Student: The target is UPF0102 protein KC992_03225 from Candidatus Saccharibacteria bacterium.
Target sequence: MSTTSAGREAESTVTRFLESNGHRIEAQNWRTRWCEIDIVSIKHKCVYFTEVKYRSSSDWGSGLEYITPNKLKQMKFAAEFWLAEHNWKGEAVLLGAEVDGDGVIALVEI
Starting nanobody sequence: DVQLVESGGGLVQPGGSLRLSCAASESTPPIRIMAWYRQGPGEQRELVAVILLSGPARYADSVKGRFTISRDNAKNMVYLLMSNLRPEDTAVYYCNRYNGGPWGQGTQVTVSS

In silico complex, binder last:
């Protein structure tokens, strides 16, 4: 849903949240032939790779259930690709962000 | 800086298999993304497969399910196992770091019809 109005709004909501928490946004919708990252941000000497999930009020479940083992493998691949391409030498963290109509519901380290 | 030597190419019939090897000089830190490229006659060099230091790999659509990239980090080797080869796979094959250069001589793969 990355191209829908709701998906674009969800990503913008997360970038504003990250900025208000001291992150500098390096990229949104960073893509290669084989992978993509919704948001790349930096705080201090750490880079953060964030996957954004919009949650409607009708969704059941919460927390890490949206990050399946296959999704986690995809996220790790994309992160490692970014790190190598940018010759990053600091720490790196994967984040999952859940968003609804009122804002960021959760931001979880993976 | 890093020296890369390709080998293992040859002449093979359609449907056949070949294993290419890439010997890399030691580097500190190890190269995080290694890749195989190929260049057919009169064509631009194209990316065939990439492999991360941690093991995961990705492939061009044209070779998915037929080619397997692998690496042995202890030996500084990268391999490309090519199966079910087709005439359109005929090319000079190169290994390198992703977005790297300069290019070596490569290894010729010829699939005769």
């Amino acid at each position: 849903m990355s191209t829908t109005s709701a998906g674009r709004e969800a990503e913008s909501t997360v970038t504003r949240f990250l900025e208000s928490n001291g992150h500098r946004i390096e990229a949104q919708n960073w893509r290669t032939r084989w992978c993509e990252i919704d948001i790349v941000s930096i705080k201090h000497k750490c880079v953060y790779f964030t996957e954004v999930k919009y949650r409607s009020s009708s969704d059941w479940g919460s927390g890490l259930e949206y990050i399946t083992p296959n999704k986690l493998k995809q996220m790790k691949f994309a992160a490692e690709f970014w790190l190598a391409e940018h010759n990053w030498k600091g720490e790196a963290v994967l984040l999952g962000a859940e968003v609804d109509g009122d804002g960021v519901i959760a931001l979880v380290e993976i | 800086d890093v020296q890369l030597v390709e080998s293992g190419g040859g002449l093979v019939q359609p449907g056949g298999s070949l294993r290419l090897s890439c010997a890399a000089s030691e580097s500190t830190p190890p190269i995080r993304i290694m890749a195989w490229y190929r260049q057919g006659p009169g064509e631009q060099r194209e990316l065939v497969a990439v492999i991360l230091l941690s093991g995961p790999a990705r492939y061009a659509d044209s070779v998915k399910g037929r080619f397997t990239i692998s690496r042995d980090n202890a030996k500084n080797m990268v391999y490309l196992l090519m199966s079910n080869l087709r005439p359109e796979d005929t090319a000079v094959y190169y290994c390198n770091r992703y977005n790297g250069g300069p290019w070596g001589q490569g290894t010729q793969v010829t699939v005769s019809s």
The binding calls here reflect how good each interface is predicted to be; they and the structures are computed, with no experiment behind them.
Step 1 is Leu52Lys, counting straight along the nanobody chain, in its second binding loop. What does Leu52 touch in the working design, the best one so far, and is the swap's effect on affinity enhancing, neutral or detrimental?

Tutor: The model can't settle on a placement for the working design, so no contacts can be named for Leu52. The swap is predicted to be detrimental, by a plain margin, and Leu52 stays. Lys52 has no dependable placement either, so the contacts don't explain the drop.

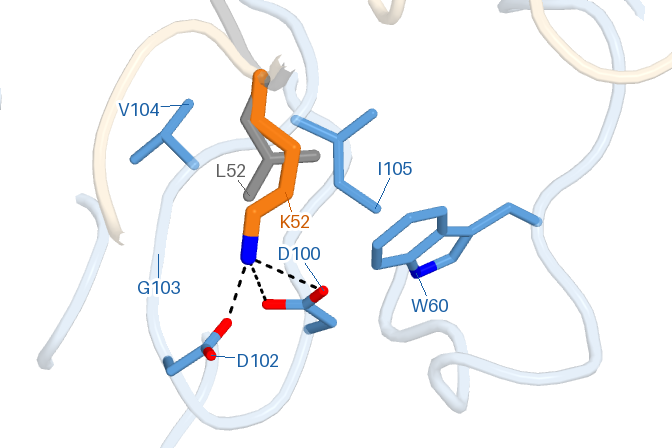
Leu52Lys, with the old side chain in gray, the new one in orange and target residues Trp60, Asp100, Asp102, Gly103, Val104 and Ile105 in blue; the old binder is laid onto the new pose. Only one of the repeated predictions is pictured each time, with dashes for its possible hydrogen bonds; some don't hold up in repeat predictions, and the text doesn't count them.

Student: Step 2 is Tyr59Ile, at the far end of the same loop. Tyr59 has no reliable contacts to list, again for want of a settled pose. What's the effect on binding?

Tutor: Neutral, as predicted, so the working design keeps Tyr59. The new Ile59 only grazes the target's Trp34. A side chain with so little contact probably has little influence.

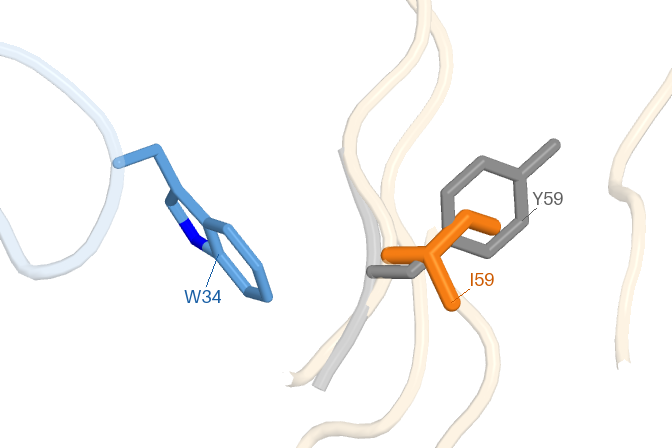
Tyr59Ile, drawn with target residue Trp34.

Student: Step 3 returns to Leu52, whose contacts are still undefined, with Leu52Asp. What is the expected outcome relative to the working design?

Tutor: Likely impaired, plainly so, and the swap is dropped. Asp52 gets no trustworthy pose, so there are no contacts to compare. Lysine and aspartate carry opposite charges and both are predicted to hurt here, which makes a simple charge preference an unlikely explanation.

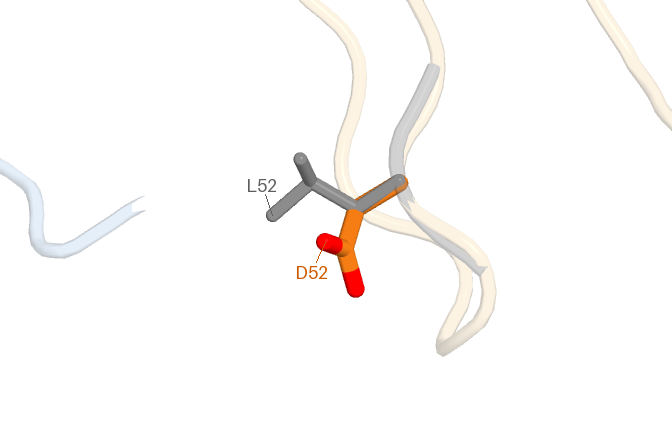
Leu52Asp, with the old binder laid onto the new pose and no target residue close enough to be drawn.

Student: Step 4 is Leu52Asn: same position, same unknown contacts, but now a polar side chain without a charge. What happens to binding?

Tutor: It likely goes down, again by a plain margin, so leucine remains. Asn52 isn't placed reliably either. All three polar replacements now look worse than leucine, so my inference is that this spot wants something greasy.

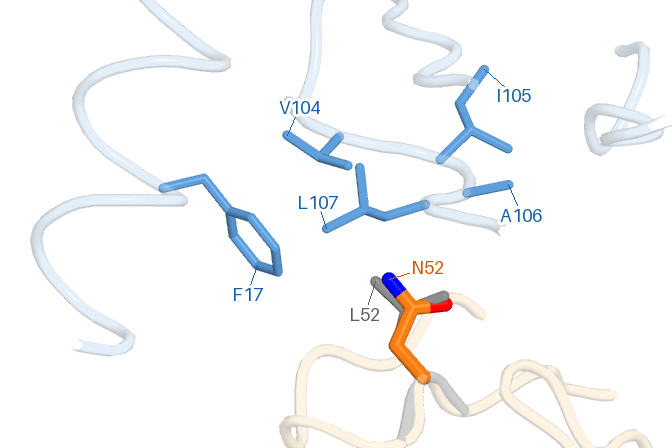
Leu52Asn, with the old binder laid onto the new pose and target residues Phe17, Val104, Ile105, Ala106 and Leu107 drawn.

Student: Step 5 is Ser54Arg, two residues further along the second loop. Ser54 has no dependable contacts in the working design. Which way does predicted binding move?

Tutor: No directional change is predicted, and Ser54 stays. Arg54 makes no lasting contact with the target. Its long, charged side chain seems to find no firm partner, which would fit a flat result.

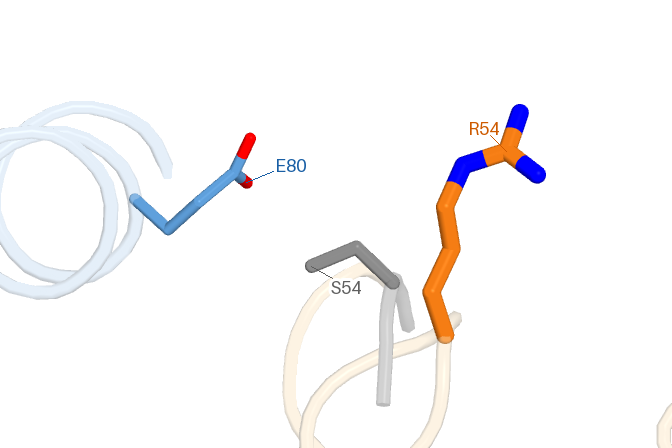
Ser54Arg, drawn with target residue Glu80.

Student: Step 6 moves to the first binding loop with Ile33Arg. Nothing certain can be said about what Ile33 touches. Enhancing, neutral or detrimental?

Tutor: Detrimental, by prediction and plainly, so Ile33 is kept. The variant's pose can't be trusted, so there are no new contacts to report. One possible reason is that a large, charged side chain replaces a greasy one.

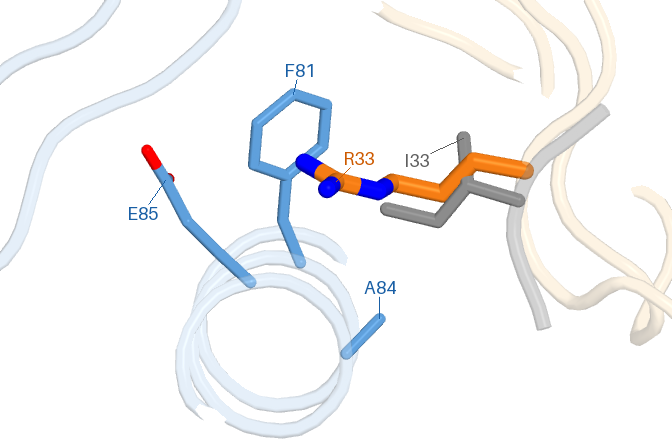
Ile33Arg, drawn with target residues Phe81, Ala84 and Glu85.

Student: Step 7 is Ile33Lys, with the old contacts just as unclear. What is the effect on binding?

Tutor: Negative, according to the prediction, and plainly so. The working design is unchanged. Lys33 has no solid pose, but the result matches that of arginine, and a positive charge at 33 again appears unwelcome.

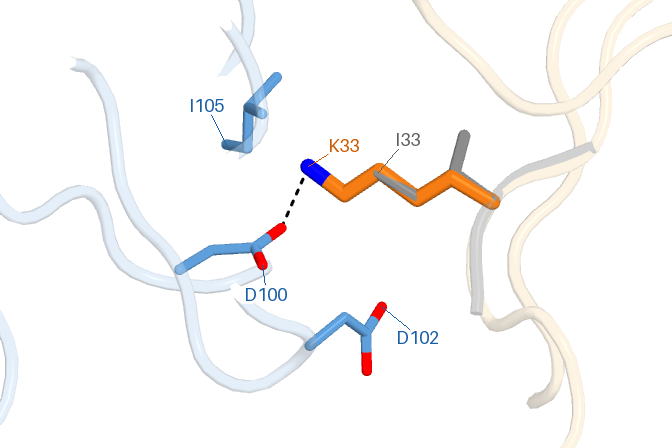
Ile33Lys, with the old binder laid onto the new pose and target residues Asp100, Asp102 and Ile105 drawn.

Student: Step 8 is Tyr98Met, in the third binding loop. The contacts of Tyr98 are undefined in the working design. What outcome is expected relative to it?

Tutor: Likely impaired, to a plain degree, so Tyr98 stays. Met98 comes without a pose worth reading. Methionine is greasy but has neither an aromatic ring nor a hydroxyl, and the loss of one or both may matter.

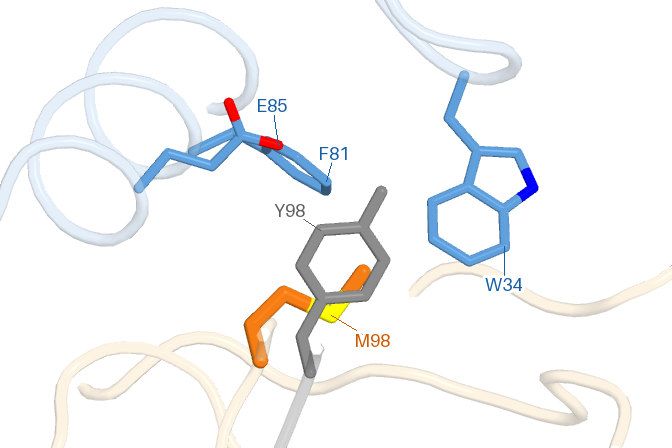
Tyr98Met, drawn with target residues Trp34, Phe81 and Glu85.

Student: Step 9 is Tyr59Leu, back at the end of the second loop, where Tyr59 still has no contacts we can name. What happens to binding?

Tutor: It likely stays put, and tyrosine is retained. Leu59 makes only marginal contact with Trp34 of the target, much as isoleucine did. Position 59 looks tolerant, probably because it sits at the margin of the interface.

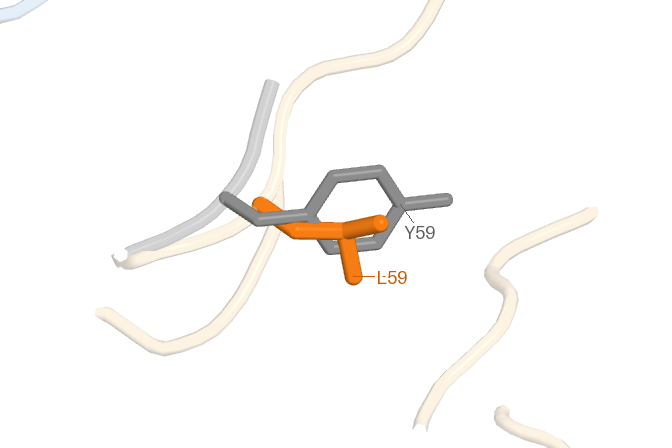
Tyr59Leu, with no target residue close enough to be drawn.

Student: Step 10 is Arg32Lys, in the first loop. Arg32 has no well-defined contacts, and the swap keeps the positive charge. Which direction does binding take?

Tutor: Upward: binding is predicted to improve, by a plain margin. Lys32 is carried forward, and the working design now has a pose clear enough to read. Lys32 rests against the target's Ala84, though it also lies near Lys89, another positive charge. With no clear view of Arg32, the contacts can't say why lysine does better.

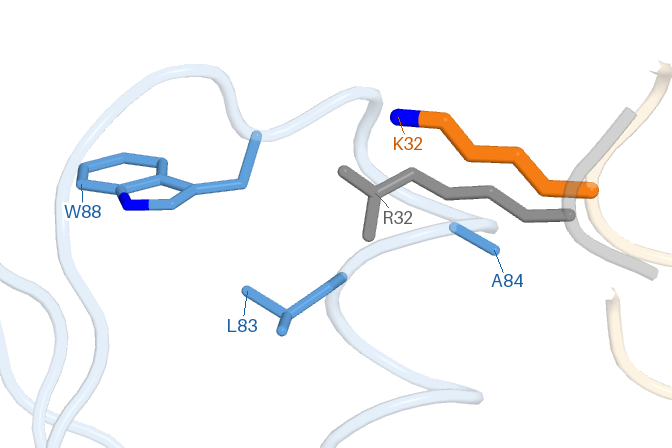
Arg32Lys, drawn with target residues Leu83, Ala84 and Trp88.

Student: Step 11 is Ser54Asp. In the working design Ser54 hydrogen-bonds to the target's Glu80 twice over, through its backbone and through its side chain. Is the swap enhancing, neutral or detrimental?

Tutor: Detrimental, and the predicted loss is large, so serine stays. The variant no longer has a dependable pose. Aspartate would put a negative charge beside Glu80, which is also negative, so repulsion is a reasonable inference.

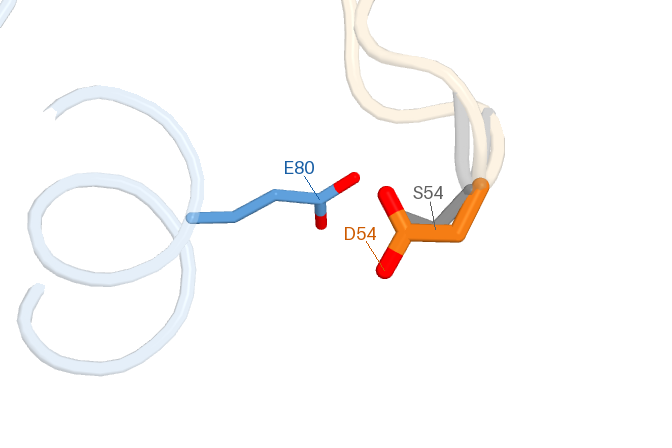
Ser54Asp, laid onto the earlier design's pose, with target residue Glu80 drawn.

Student: Step 12 is Ser54Ile, which replaces the same two hydrogen bonds to Glu80 with a greasy side chain. What's the effect?

Tutor: Negative, with another large predicted drop, and Ser54 is kept. The pose is lost here too. Isoleucine's side chain can't hydrogen-bond, so it can't replace what serine's side chain offers Glu80, and that probably contributes.

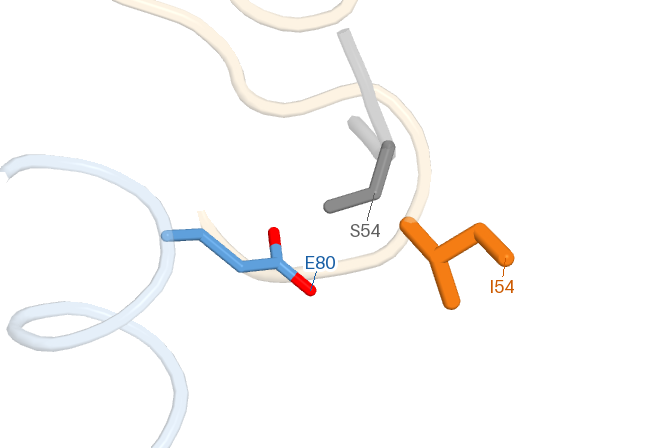
Ser54Ile, drawn with target residue Glu80.

Student: Step 13 is Tyr98Ile. Tyr98 now visibly packs against the target's Phe81. What should we expect relative to the working design?

Tutor: Likely impaired, and by a lot, so the swap isn't carried forward. Ile98 leaves the model without a firm placement. Like methionine before it, isoleucine lacks tyrosine's ring and hydroxyl, and that shared loss is the likeliest reason.

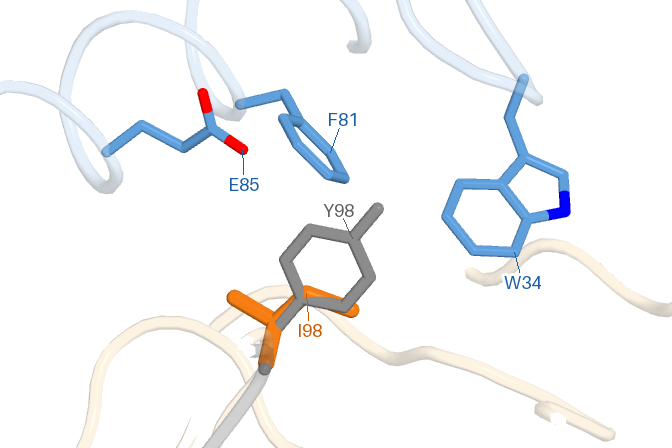
Tyr98Ile, drawn with target residues Trp34, Phe81 and Glu85.

Student: Step 14 is Leu52Met. Leu52 now has visible partners: it packs against Phe77 and Glu80 of the target. Methionine is greasy too, so what happens to binding?

Tutor: It likely goes down, and steeply, so leucine holds its place. Met52 yields no pose we can rely on. Greasiness alone, then, isn't enough at 52. Methionine is longer and more flexible than leucine and may fit less well, but the contacts don't show this.

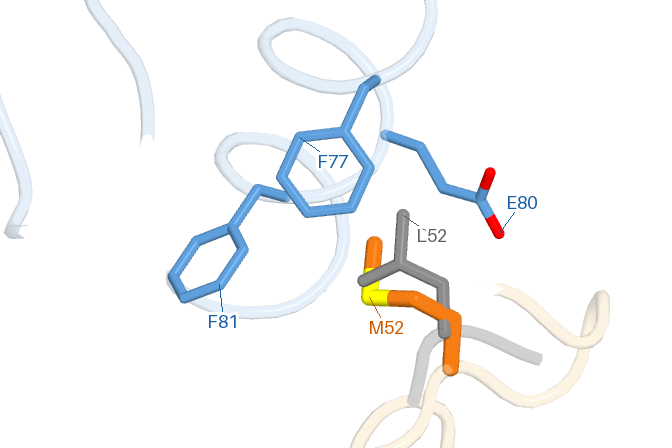
Leu52Met, drawn with target residues Phe77, Glu80 and Phe81.

Student: Step 15 is Val50Leu, at the start of the second loop. Val50 packs against the target's Trp34. In which direction does binding change?

Tutor: Upward, and the predicted improvement is large. Leu50 joins the working design. It still packs on Trp34, and elsewhere Tyr98 gains a hydrogen bond to that same tryptophan. Leucine is slightly larger than valine and just as greasy, so it may cover Trp34 better.

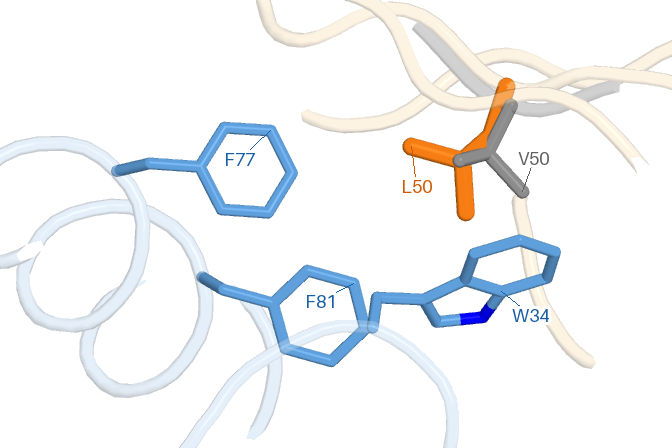
Val50Leu, drawn with target residues Trp34, Phe77 and Phe81.

Student: Step 16 is Pro56Met, further along the second loop. Pro56 packs against Phe77 of the target. Enhancing, neutral or detrimental?

Tutor: Enhancing, by a plain predicted margin, and Met56 is carried forward. It keeps Phe77 and adds packing against Lys76 and Glu80. The likely reason is reach: methionine's long, greasy side chain can cover more of the helical surface than proline's compact ring.

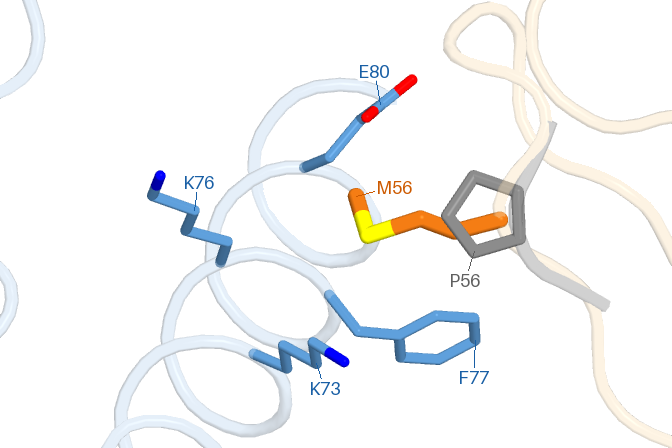
Pro56Met, drawn with target residues Lys73, Lys76, Phe77 and Glu80.

Student: Step 17 is Ile33Thr. In the working design Ile33 packs against Phe81 and Ala84 of the target. What's the effect on binding?

Tutor: Negative, with a large predicted loss, so isoleucine stays. Thr33 has only faint contact with Phe81 and Ala84. Leu52 picks up packing on Phe81, but that doesn't make up for it. Threonine is smaller and more polar, so it probably fills this greasy spot poorly.

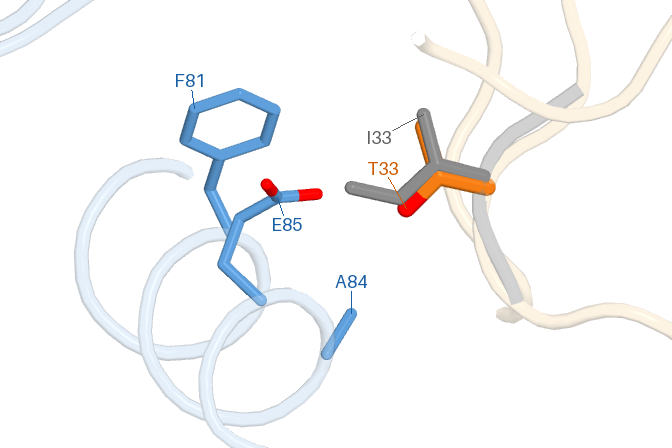
Ile33Thr, drawn with target residues Phe81, Ala84 and Glu85.

Student: Step 18 is Tyr98Phe, which removes just the hydroxyl. Tyr98 hydrogen-bonds to the target's Trp34 and packs on Trp34, Phe81 and Glu85. What is the expected outcome?

Tutor: Likely impaired relative to the working design, by a plain margin, so Tyr98 is kept. Phe98 packs on the same three residues but loses the hydrogen bond to Trp34. That missing bond is the natural explanation.

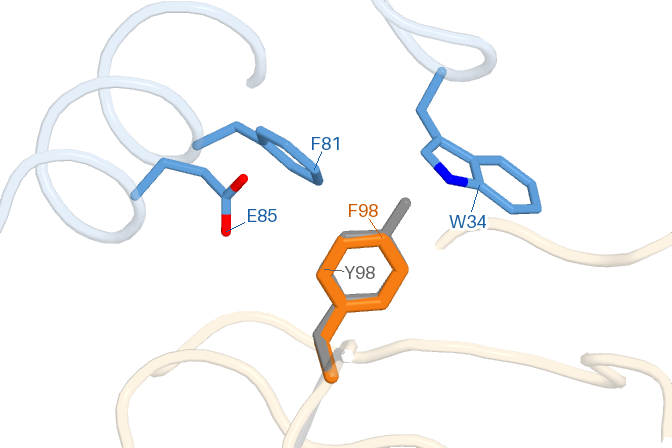
Tyr98Phe, drawn with target residues Trp34, Phe81 and Glu85.

Student: Step 19 is Leu53Pro, in the middle of the second loop. Leu53 reaches the target through its backbone, which hydrogen-bonds to Glu80. What happens to binding?

Tutor: It likely goes down, by a large margin, and Leu53 stays. The bond to Glu80 disappears. Pro53 packs on Ala84, Ile33 gains Glu85 and Leu52 gains Phe81, while Lys32 loses Ala84 and Met56 loses Lys76. Proline restricts the backbone, so it probably upsets how this loop is presented.

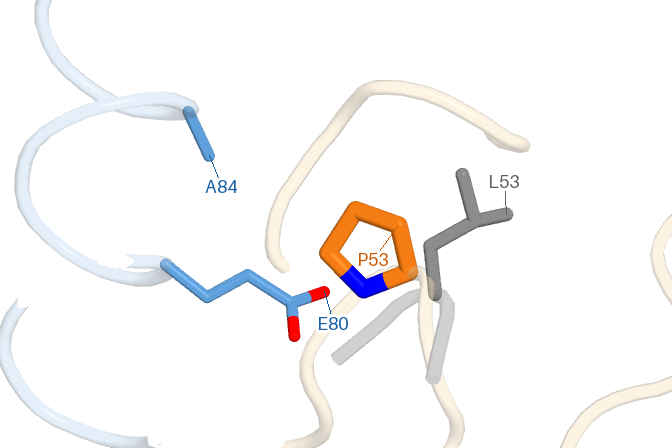
Leu53Pro, drawn with target residues Glu80 and Ala84.

Student: Where does that leave the working design?

Tutor: The best design is the start plus Arg32Lys + Val50Leu + Pro56Met, and it is predicted to bind far better than the start.
Final sequence: DVQLVESGGGLVQPGGSLRLSCAASESTPPIKIMAWYRQGPGEQRELVALILLSGMARYADSVKGRFTISRDNAKNMVYLLMSNLRPEDTAVYYCNRYNGGPWGQGTQVTVSS

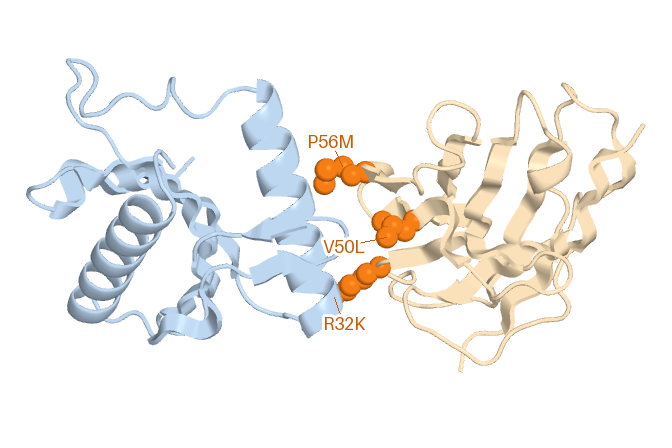
The whole final complex, with the target in pale blue, the binder in pale orange and the side chains that differ from the start as orange spheres.

Student: So what does this target want from a binder?

Tutor: The predictions favor a mostly greasy surface laid over the target's Trp34 and its helical stretch from Lys76 to Glu85, with a few well-placed hydrogen bonds.

In the second loop, they favor leucine at 50, against Trp34 and Phe77, and leucine at 52, against Phe77 and Glu80. Lysine, aspartate, asparagine and even methionine all look worse at 52. A long, greasy methionine suits 56. Serine suits 54, where it bonds to Glu80; aspartate and isoleucine both look costly there. Arginine at 54 came out neutral, but only in the starting design, before the pose was clear. Position 53 matters for its backbone, and proline is best avoided.

In the first loop, isoleucine at 33 fills the greasy spot by Phe81 and Ala84, while arginine, lysine and threonine all fall short. Lysine is preferred to arginine at 32, for reasons the contacts leave open.

In the third loop, position 98 calls for tyrosine: its ring packs on Trp34, Phe81 and Glu85, and its hydroxyl appears to matter as well, since phenylalanine does worse. Position 59 seems free to vary, at least between tyrosine, isoleucine and leucine, though that too was judged only in the starting design.